The starting design is a nanobody against the CUB domain of human Seizure protein 6 homolog, and it sits across a strand and the neighbouring loops of that domain.

Target: CGGVIRNATTGRIVSPGFPGNYSNNLTCHWLLEAPEGQRLHLHFEKVSLAEDDDRLIIRNGDNVEAPPVYDSYEVEYLPIEGLLSSGKHFFVELSTDSSGAAAGMALRYEAF

Starting nanobody: EVQLVESGGGLVQAGGSLRLSCVASGITLENLQLAWYRQPPGNERDWVATIDDVGTYYADSVKGRFTVSRDNAKNTLYLQMNSLEPEDTATYYCWDANNDIWGQGTLVTVSS

Predicted starting complex, target first:
Amino acid sequence: CGGVIRNATTGRIVSPGFPGNYSNNLTCHWLLEAPEGQRLHLHFEKVSLAEDDDRLIIRNGDNVEAPPVYDSYEVEYLPIEGLLSSGKHFFVELSTDSSGAAAGMALRYEAF
Amino acid sequence: EVQLVESGGGLVQAGGSLRLSCVASGITLENLQLAWYRQPPGNERDWVATIDDVGTYYADSVKGRFTVSRDNAKNTLYLQMNSLEPEDTATYYCWDANNDIWGQGTLVTVSS
């Protein structure tokens, strides 16, 4: 699951099955790319993951090696004000394993 | 203006097949996260299937019987429903998750 969203002015991405329970064994990658000259503000509309093995990572950049700014394994609370990208990209990763399920996630983005 | 219009619903006997279509206008479906949901009479909307740039994903209740697909040239999302059961009776909706746009729905009735 996932995709590349170019000219990301405003919108959202959701886990498959949102707001119902997500499937196990998913690996999702989203690349969000703001319009030229802009940055992204990412809001946590909903994040409900099974505790043991499911992980949401949001990276400040355009690939899997970019530095994370949110990692559900390391941060128990969602940032109320959301996240700001340093450039034009956020790279969003969601992984689920073979056990447990919850409502998943919905993230809203806007360019500024 | 952006519209999603479902069609292909109707009355079918158990064990039969139907193909639903969702035609988009005012927006290009290519590279979007698209889904089918269904609302059984008197119940909440349930997730059925999702298609994105990476693959297709299905609720457990429809795996092996339903197939979601997209024809970018016709700007149309499809749901092929095989081996229909009375429990599949519902209004079926297509959804553009990225822009949070719903179609008006098409009714499917499966008789025993």

Residues are numbered sequentially along each chain, not by an antibody scheme. The binder's CDR2 covers the target's first residues, Cys1 to Gly3, and reaches Pro16 and Leu26. Its framework residues Tyr37 and Trp47 meet the target loop from Pro16 to Phe18, while CDR1 and CDR3 face the strand bearing Arg12 and Val14. All structures here, and every gain, loss or unchanged result, are computed estimates rather than measurements. Each mutant is made from and compared with the working design, the best so far.

Problem 1. What does A97Y, in CDR3, do to predicted binding?

Solution. Computed binding goes down sharply. Ala97 only grazes the target's Arg12 and Val14, and with tyrosine the binder cannot be placed reliably. There may be too little room beside this strand for an aromatic ring.

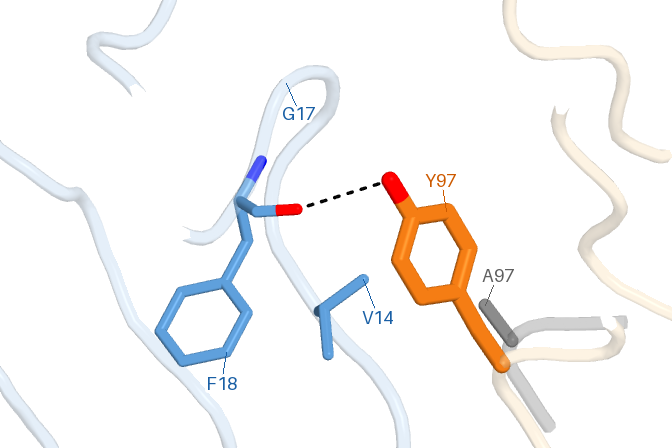
A97Y with target Val14, Gly17 and Phe18, showing the old side chain in gray, the new in orange and the target's residues in blue. Dashes in these pictures mark polar contacts in a single prediction; the description keeps to bonds found in a majority of the models.

Problem 2. How does V54I, in CDR2, fare?

Solution. It is predicted to be tolerated, without a gain, and is not kept. Isoleucine rests against target Cys1 and Gly2 just as valine does, so its extra carbon finds no new partner.

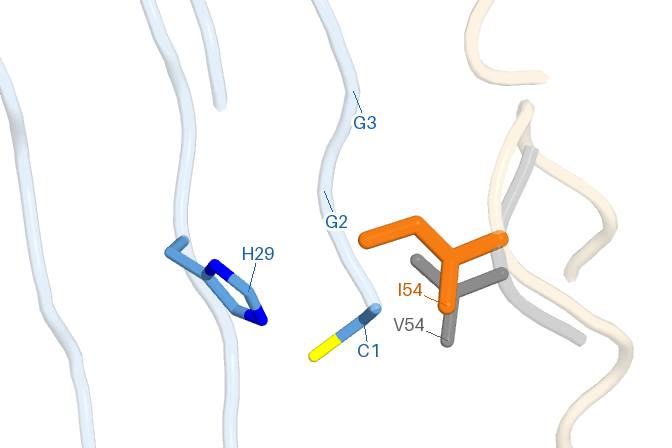
V54I beside target Cys1, Gly2, Gly3 and His29.

Problem 3. What follows from T50W in CDR2?

Solution. A large predicted loss. Thr50 lies just within reach of target Pro16 and Gly17, whereas the mutant has no dependable modelled position. A light contact need not mean spare room, and the indole may crowd this loop.

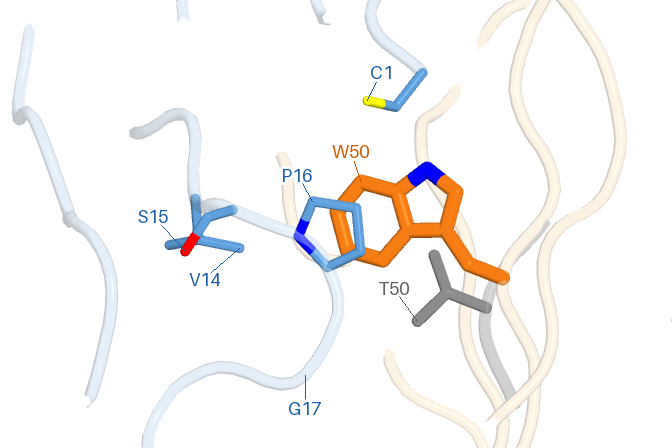
T50W with target Cys1 and Val14 to Gly17.

Problem 4. D52K reverses a charge in CDR2. What is the effect?

Solution. The substitution is predicted to be very damaging. Asp52 lies against target Cys1 and Gly2 and hydrogen-bonds to the Gly2 backbone. Lysine is longer and cannot accept such a bond, a plausible cause, though the mutant's own contacts are uncertain.

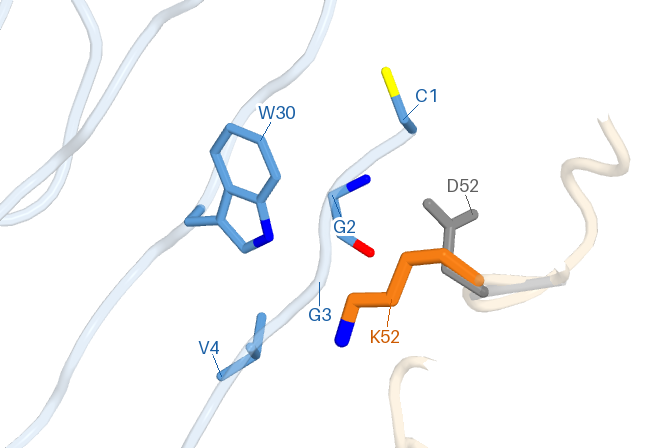
D52K laid onto the earlier pose, near target Cys1 to Val4 and Trp30.

Problem 5. Does N99A, in CDR3, make a difference?

Solution. Computed binding stays about level, and Asn99 remains. The asparagine only brushes target Thr10 and alanine makes no lasting contact, suggesting that this side chain contributes little.

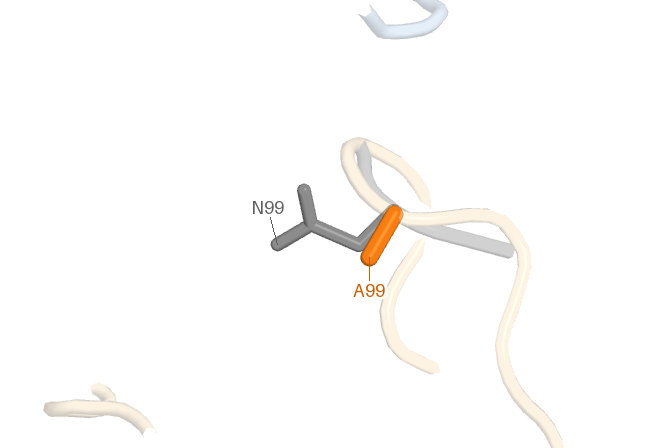
N99A, with no target residue close enough to be drawn.

Problem 6. What happens when V54I and A97Y are combined?

Solution. Computed binding goes down. Val54 meets target Cys1 and Gly2, and Ala97 skims Arg12 and Val14, but the double mutant's placement is unclear. The single mutants point to tyrosine as the likely cause.

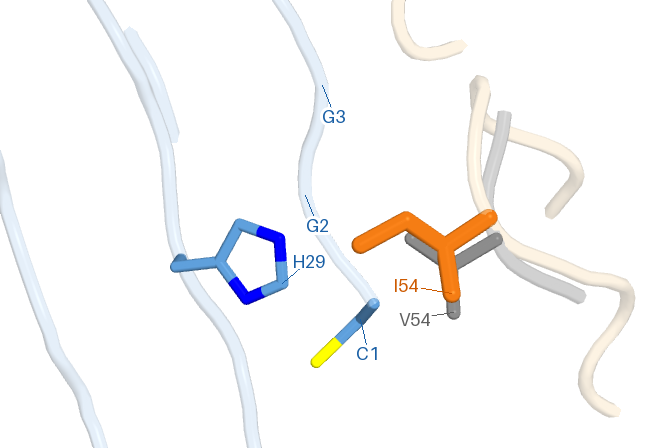
V54I from the double mutant, with target Cys1 to Gly3 and His29.

Problem 7. How does the hydrophobic substitution D52I fare in CDR2?

Solution. It brings a large predicted loss, and no trustworthy arrangement emerges. Isoleucine is close to aspartate in size, but its side chain cannot hydrogen-bond to target Gly2. Together with lysine, it suggests that the trouble goes beyond adding a positive charge.

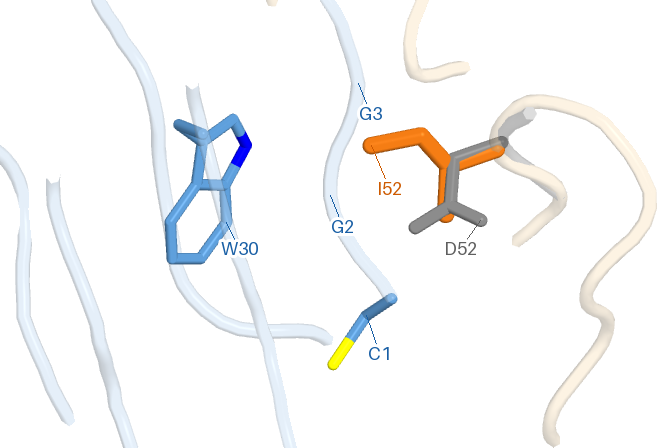
D52I laid onto the earlier pose, beside target Cys1 to Gly3 and Trp30.

Problem 8. T50V swaps a CDR2 hydroxyl for a methyl. What results?

Solution. Computed binding falls steeply, leaving the binder's position in doubt. Valine is about threonine's size, so bulk alone cannot explain both mutants here. The hydroxyl may matter, although Thr50's faint contacts with target Pro16 and Gly17 do not show why.

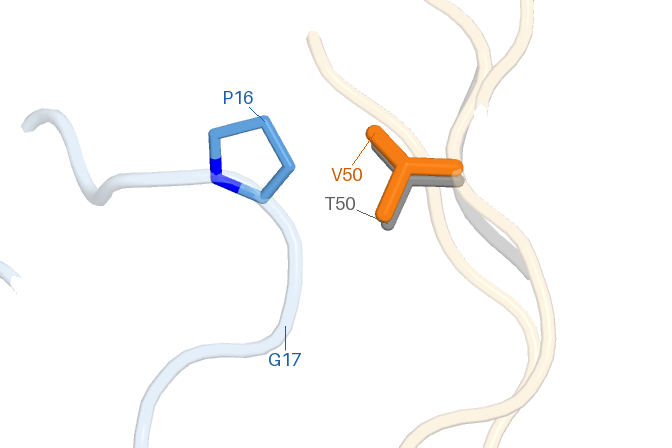
T50V next to target Pro16 and Gly17.

Problem 9. What about D52E, which lengthens the CDR2 acid by one carbon?

Solution. It is predicted to be damaging, though less so than lysine or isoleucine. Its contacts cannot be assigned with confidence. The three mutants suggest that both aspartate's carboxylate and its short reach suit the target backbone at Gly2.

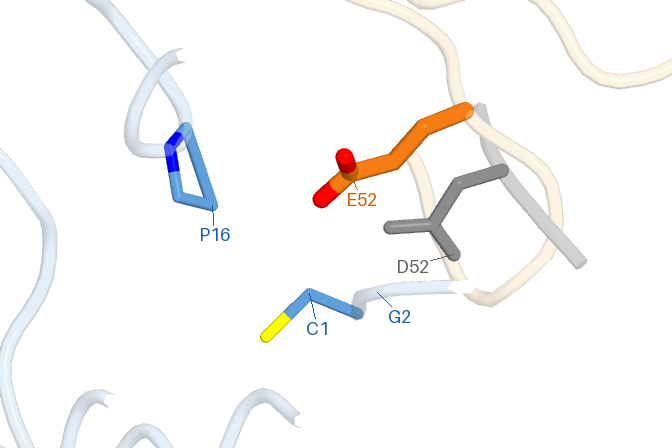
D52E with target Cys1, Gly2 and Pro16.

Problem 10. How does the design respond to D100Q in CDR3?

Solution. There is a predicted loss. Asp100 forms a salt bridge with target Arg12, which a neutral amide cannot reproduce. Losing that pairing is the likely reason, although the mutant yields no reliable structure of the complex.

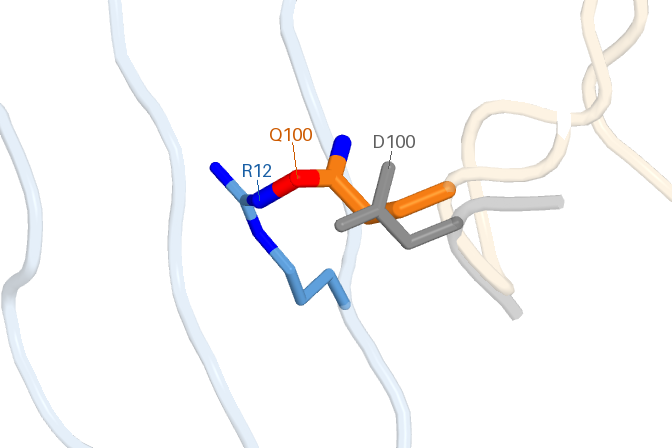
D100Q beside target Arg12.

Problem 11. What comes of pairing V54I in CDR2 with W95E in CDR3?

Solution. Computed binding goes up, and both substitutions enter the working design. Ile54 keeps valine's contacts with target Cys1 and Gly2. Where Trp95 leans on target Arg12 and Val14, Glu95 forms a salt bridge with Arg12. The binder's Ala97 also gains a backbone hydrogen bond to Arg12, and Asp100 a salt bridge with target Arg108. Since V54I alone is neutral, better charge pairing is the likely explanation, though W95E is not tested by itself.

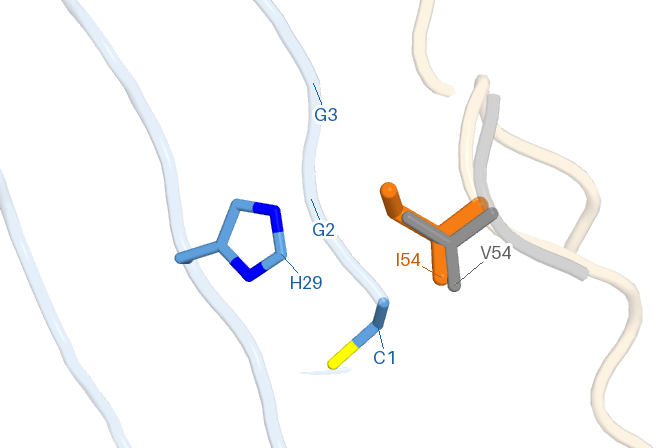
V54I, made together with W95E, near target Cys1 to Gly3 and His29.

Problem 12. What does Q33L do in CDR1?

Solution. The predicted loss is large. Gln33 both touches target Val14 and hydrogen-bonds to its backbone, while the leucine mutant finds no convincing placement. A branched, wholly nonpolar tip may suit this exposed backbone poorly.

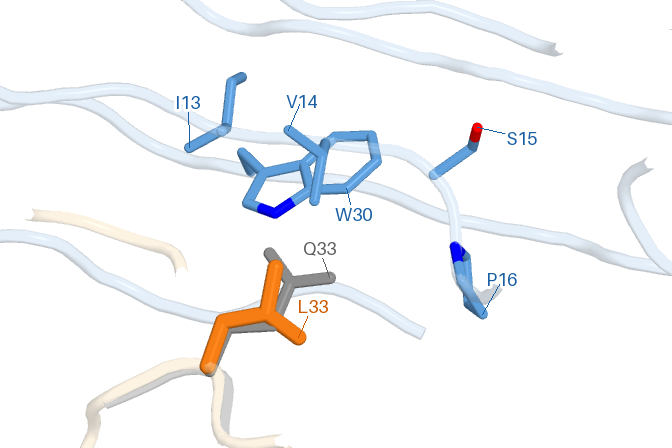
Q33L laid onto the earlier pose, with target Ile13 to Pro16 and Trp30.

Problem 13. Does D53T, in CDR2, change the prediction?

Solution. It is predicted to be neutral and is not carried forward. Aspartate's contact with target Gly3 gives way to a threonine hydrogen bond with the Gly2 backbone, apparently an even trade.

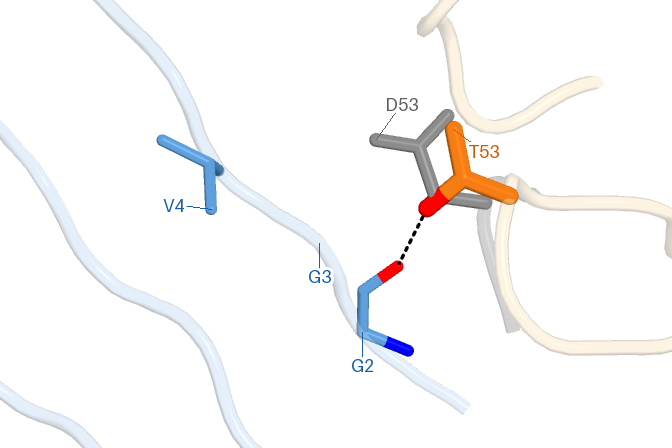
D53T alongside target Gly2, Gly3 and Val4.

Problem 14. How does I54M, in CDR2, compare?

Solution. Computed binding hardly moves, so Ile54 stays. Methionine covers the same target residues, Cys1 and Gly2. Valine, isoleucine and methionine seem interchangeable for this contact.

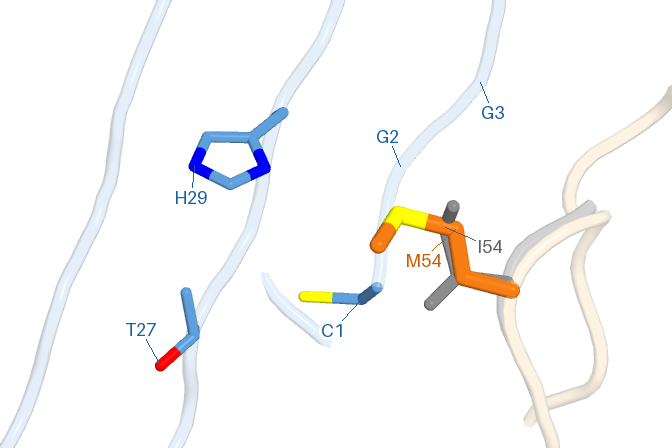
I54M with target Cys1 to Gly3, Thr27 and His29.

Problem 15. What is the effect of N98W in CDR3?

Solution. It is predicted to be severely damaging. Asn98 holds the backbone of target Arg12 through both its main chain and its side chain. The mutant's geometry is unresolved, but a bulky indole probably cannot replace the small amide's hydrogen bond.

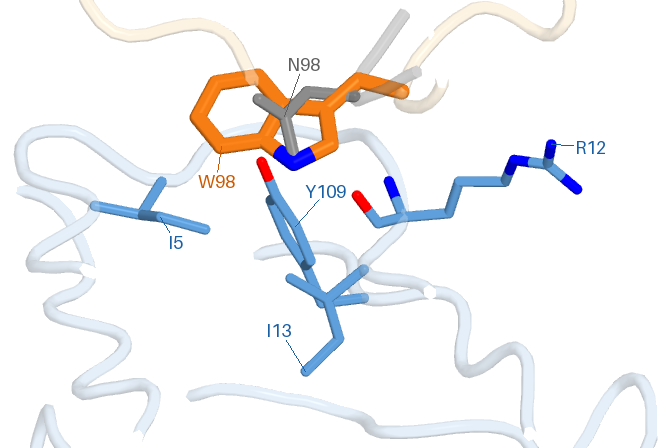
N98W among target Ile5, Arg12, Ile13 and Tyr109.

Problem 16. I54Q puts a polar side chain in CDR2. What follows?

Solution. A predicted gain, and Gln54 joins the working design. It contacts target Cys1, Pro16 and Leu26, where isoleucine meets Cys1 and Gly2, and the binder shifts. Its Gln33 gains a hydrogen bond to the target's Ser15 backbone. Binder Tyr37 and Trp47 move onto target Pro19, the former giving up its bond to the Phe18 backbone and the latter its contacts with Pro16 and Gly17. The benefit may come from this whole rearrangement.

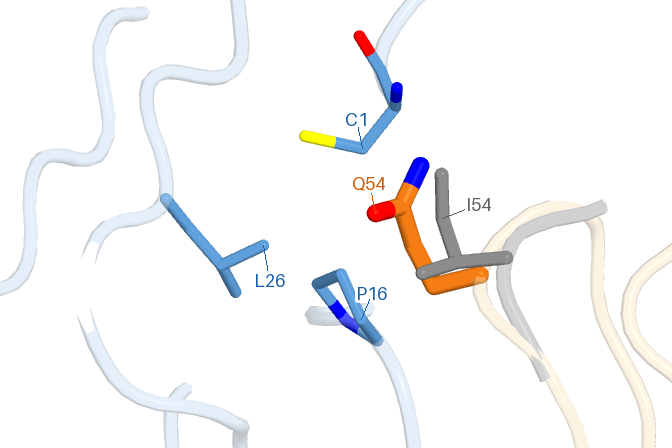
I54Q with the old binder laid onto the new pose, near target Cys1, Pro16 and Leu26.

Problem 17. What happens when Q33N shortens the CDR1 amide?

Solution. The substitution is predicted to be advantageous and is kept. Asn33 still rests on target Val14 but lacks glutamine's hydrogen bonds to the Val14 and Ser15 backbone. The binder's Asp53 also loses a bond to the backbone of target Cys1. These lost contacts do not explain the gain.

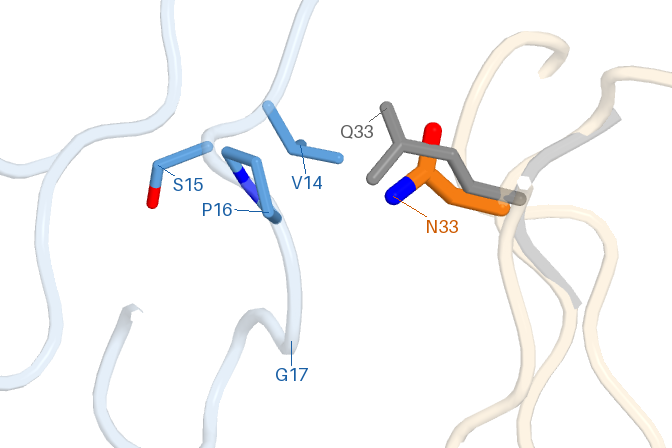
Q33N facing target Val14 to Gly17.

Problem 18. How do Y57Q in CDR2 and N98G in CDR3 fare together?

Solution. Computed binding drops a long way. Tyr57 lies over target Pro16 and Gly17, while Gln57 keeps Gly17, loses Pro16 and bonds to the Asn21 backbone. Gly98 retains the main-chain bond with target Arg12 but has no side chain to make the other. Either the missing ring or the missing amide could be responsible, and this mutant does not separate them.

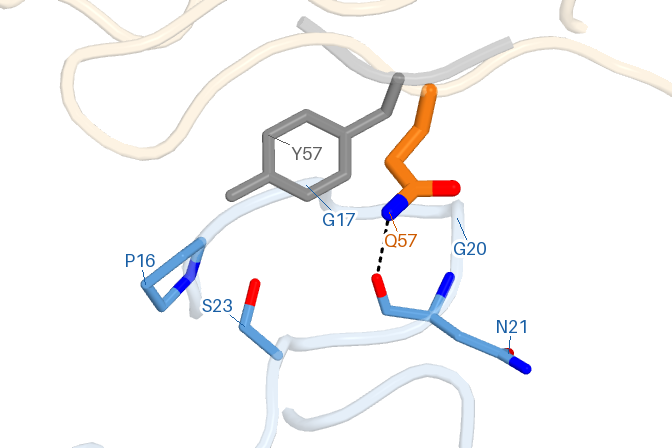
Y57Q with target Pro16, Gly17, Gly20, Asn21 and Ser23.

Problem 19. What does N98W do in CDR3 now that the working design carries Gln54 and Asn33?

Solution. Again there is a large predicted loss. Trp98 keeps the main-chain bond with target Arg12 and reaches Ile5, but asparagine's side-chain bond is gone. The new hydrophobic contact apparently does not compensate.

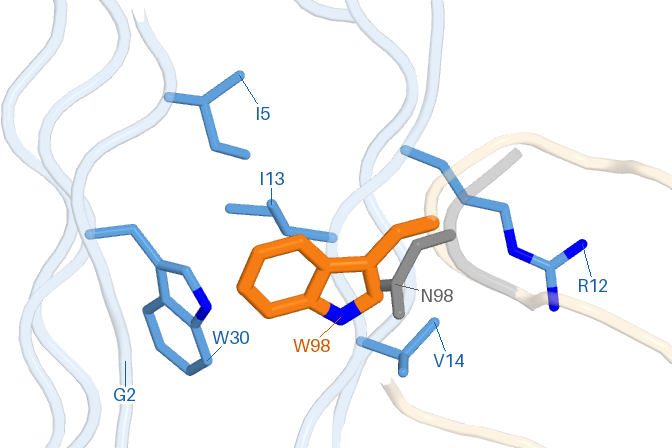
N98W with target Ile5, Arg12 to Val14 and Trp30.

The best design overall carries Q33N, V54Q and W95E. It shows a large predicted gain over the start, and its interface is modelled with moderate confidence.

Final nanobody: EVQLVESGGGLVQAGGSLRLSCVASGITLENLNLAWYRQPPGNERDWVATIDDQGTYYADSVKGRFTVSRDNAKNTLYLQMNSLEPEDTATYYCEDANNDIWGQGTLVTVSS

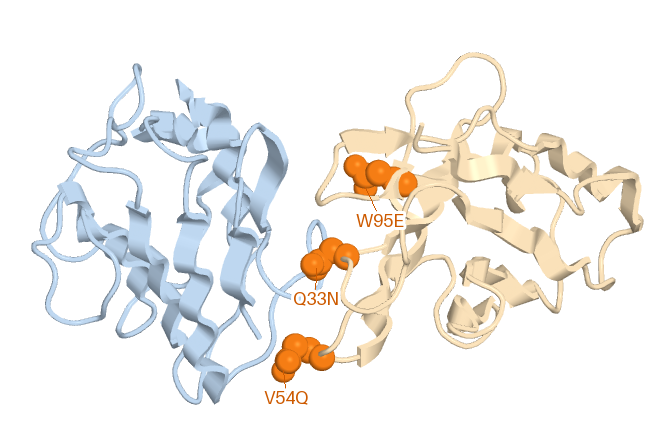
The whole final complex, with the target pale blue, the binder pale orange and the side chains that differ from the start as orange spheres.

Against this target, the predictions favor acidic side chains opposite its arginines: binder Glu95 pairs with target Arg12, and Asp100 with Arg108. Between those acids they favor a small residue at binder position 97 and asparagine at 98, both hydrogen-bonded to target Arg12. A short amide at position 33 is preferred against target Val14.

Along the target's loops, the predictions favor a mix of polar and aromatic side chains. In the final model, binder Thr50 and Asp52 bond to the backbone of target Phe18 and Gly17 respectively, and Gln54 lies against Cys1 and Pro16. The binder's Tyr57 covers target Pro16, while Tyr37 and Trp47 cover Pro19, although none of these rings is tested alone. Binder positions 53 and 99 appear more forgiving.

The predictions disfavor large aromatics at binder positions 50, 97 and 98, nonpolar replacements at 33, 50 and 52, a longer or positive side chain at 52, and removal of the charge at 100. Overall, they favor a binder that matches the target's arginines with acids and meets its exposed backbone with compact polar groups.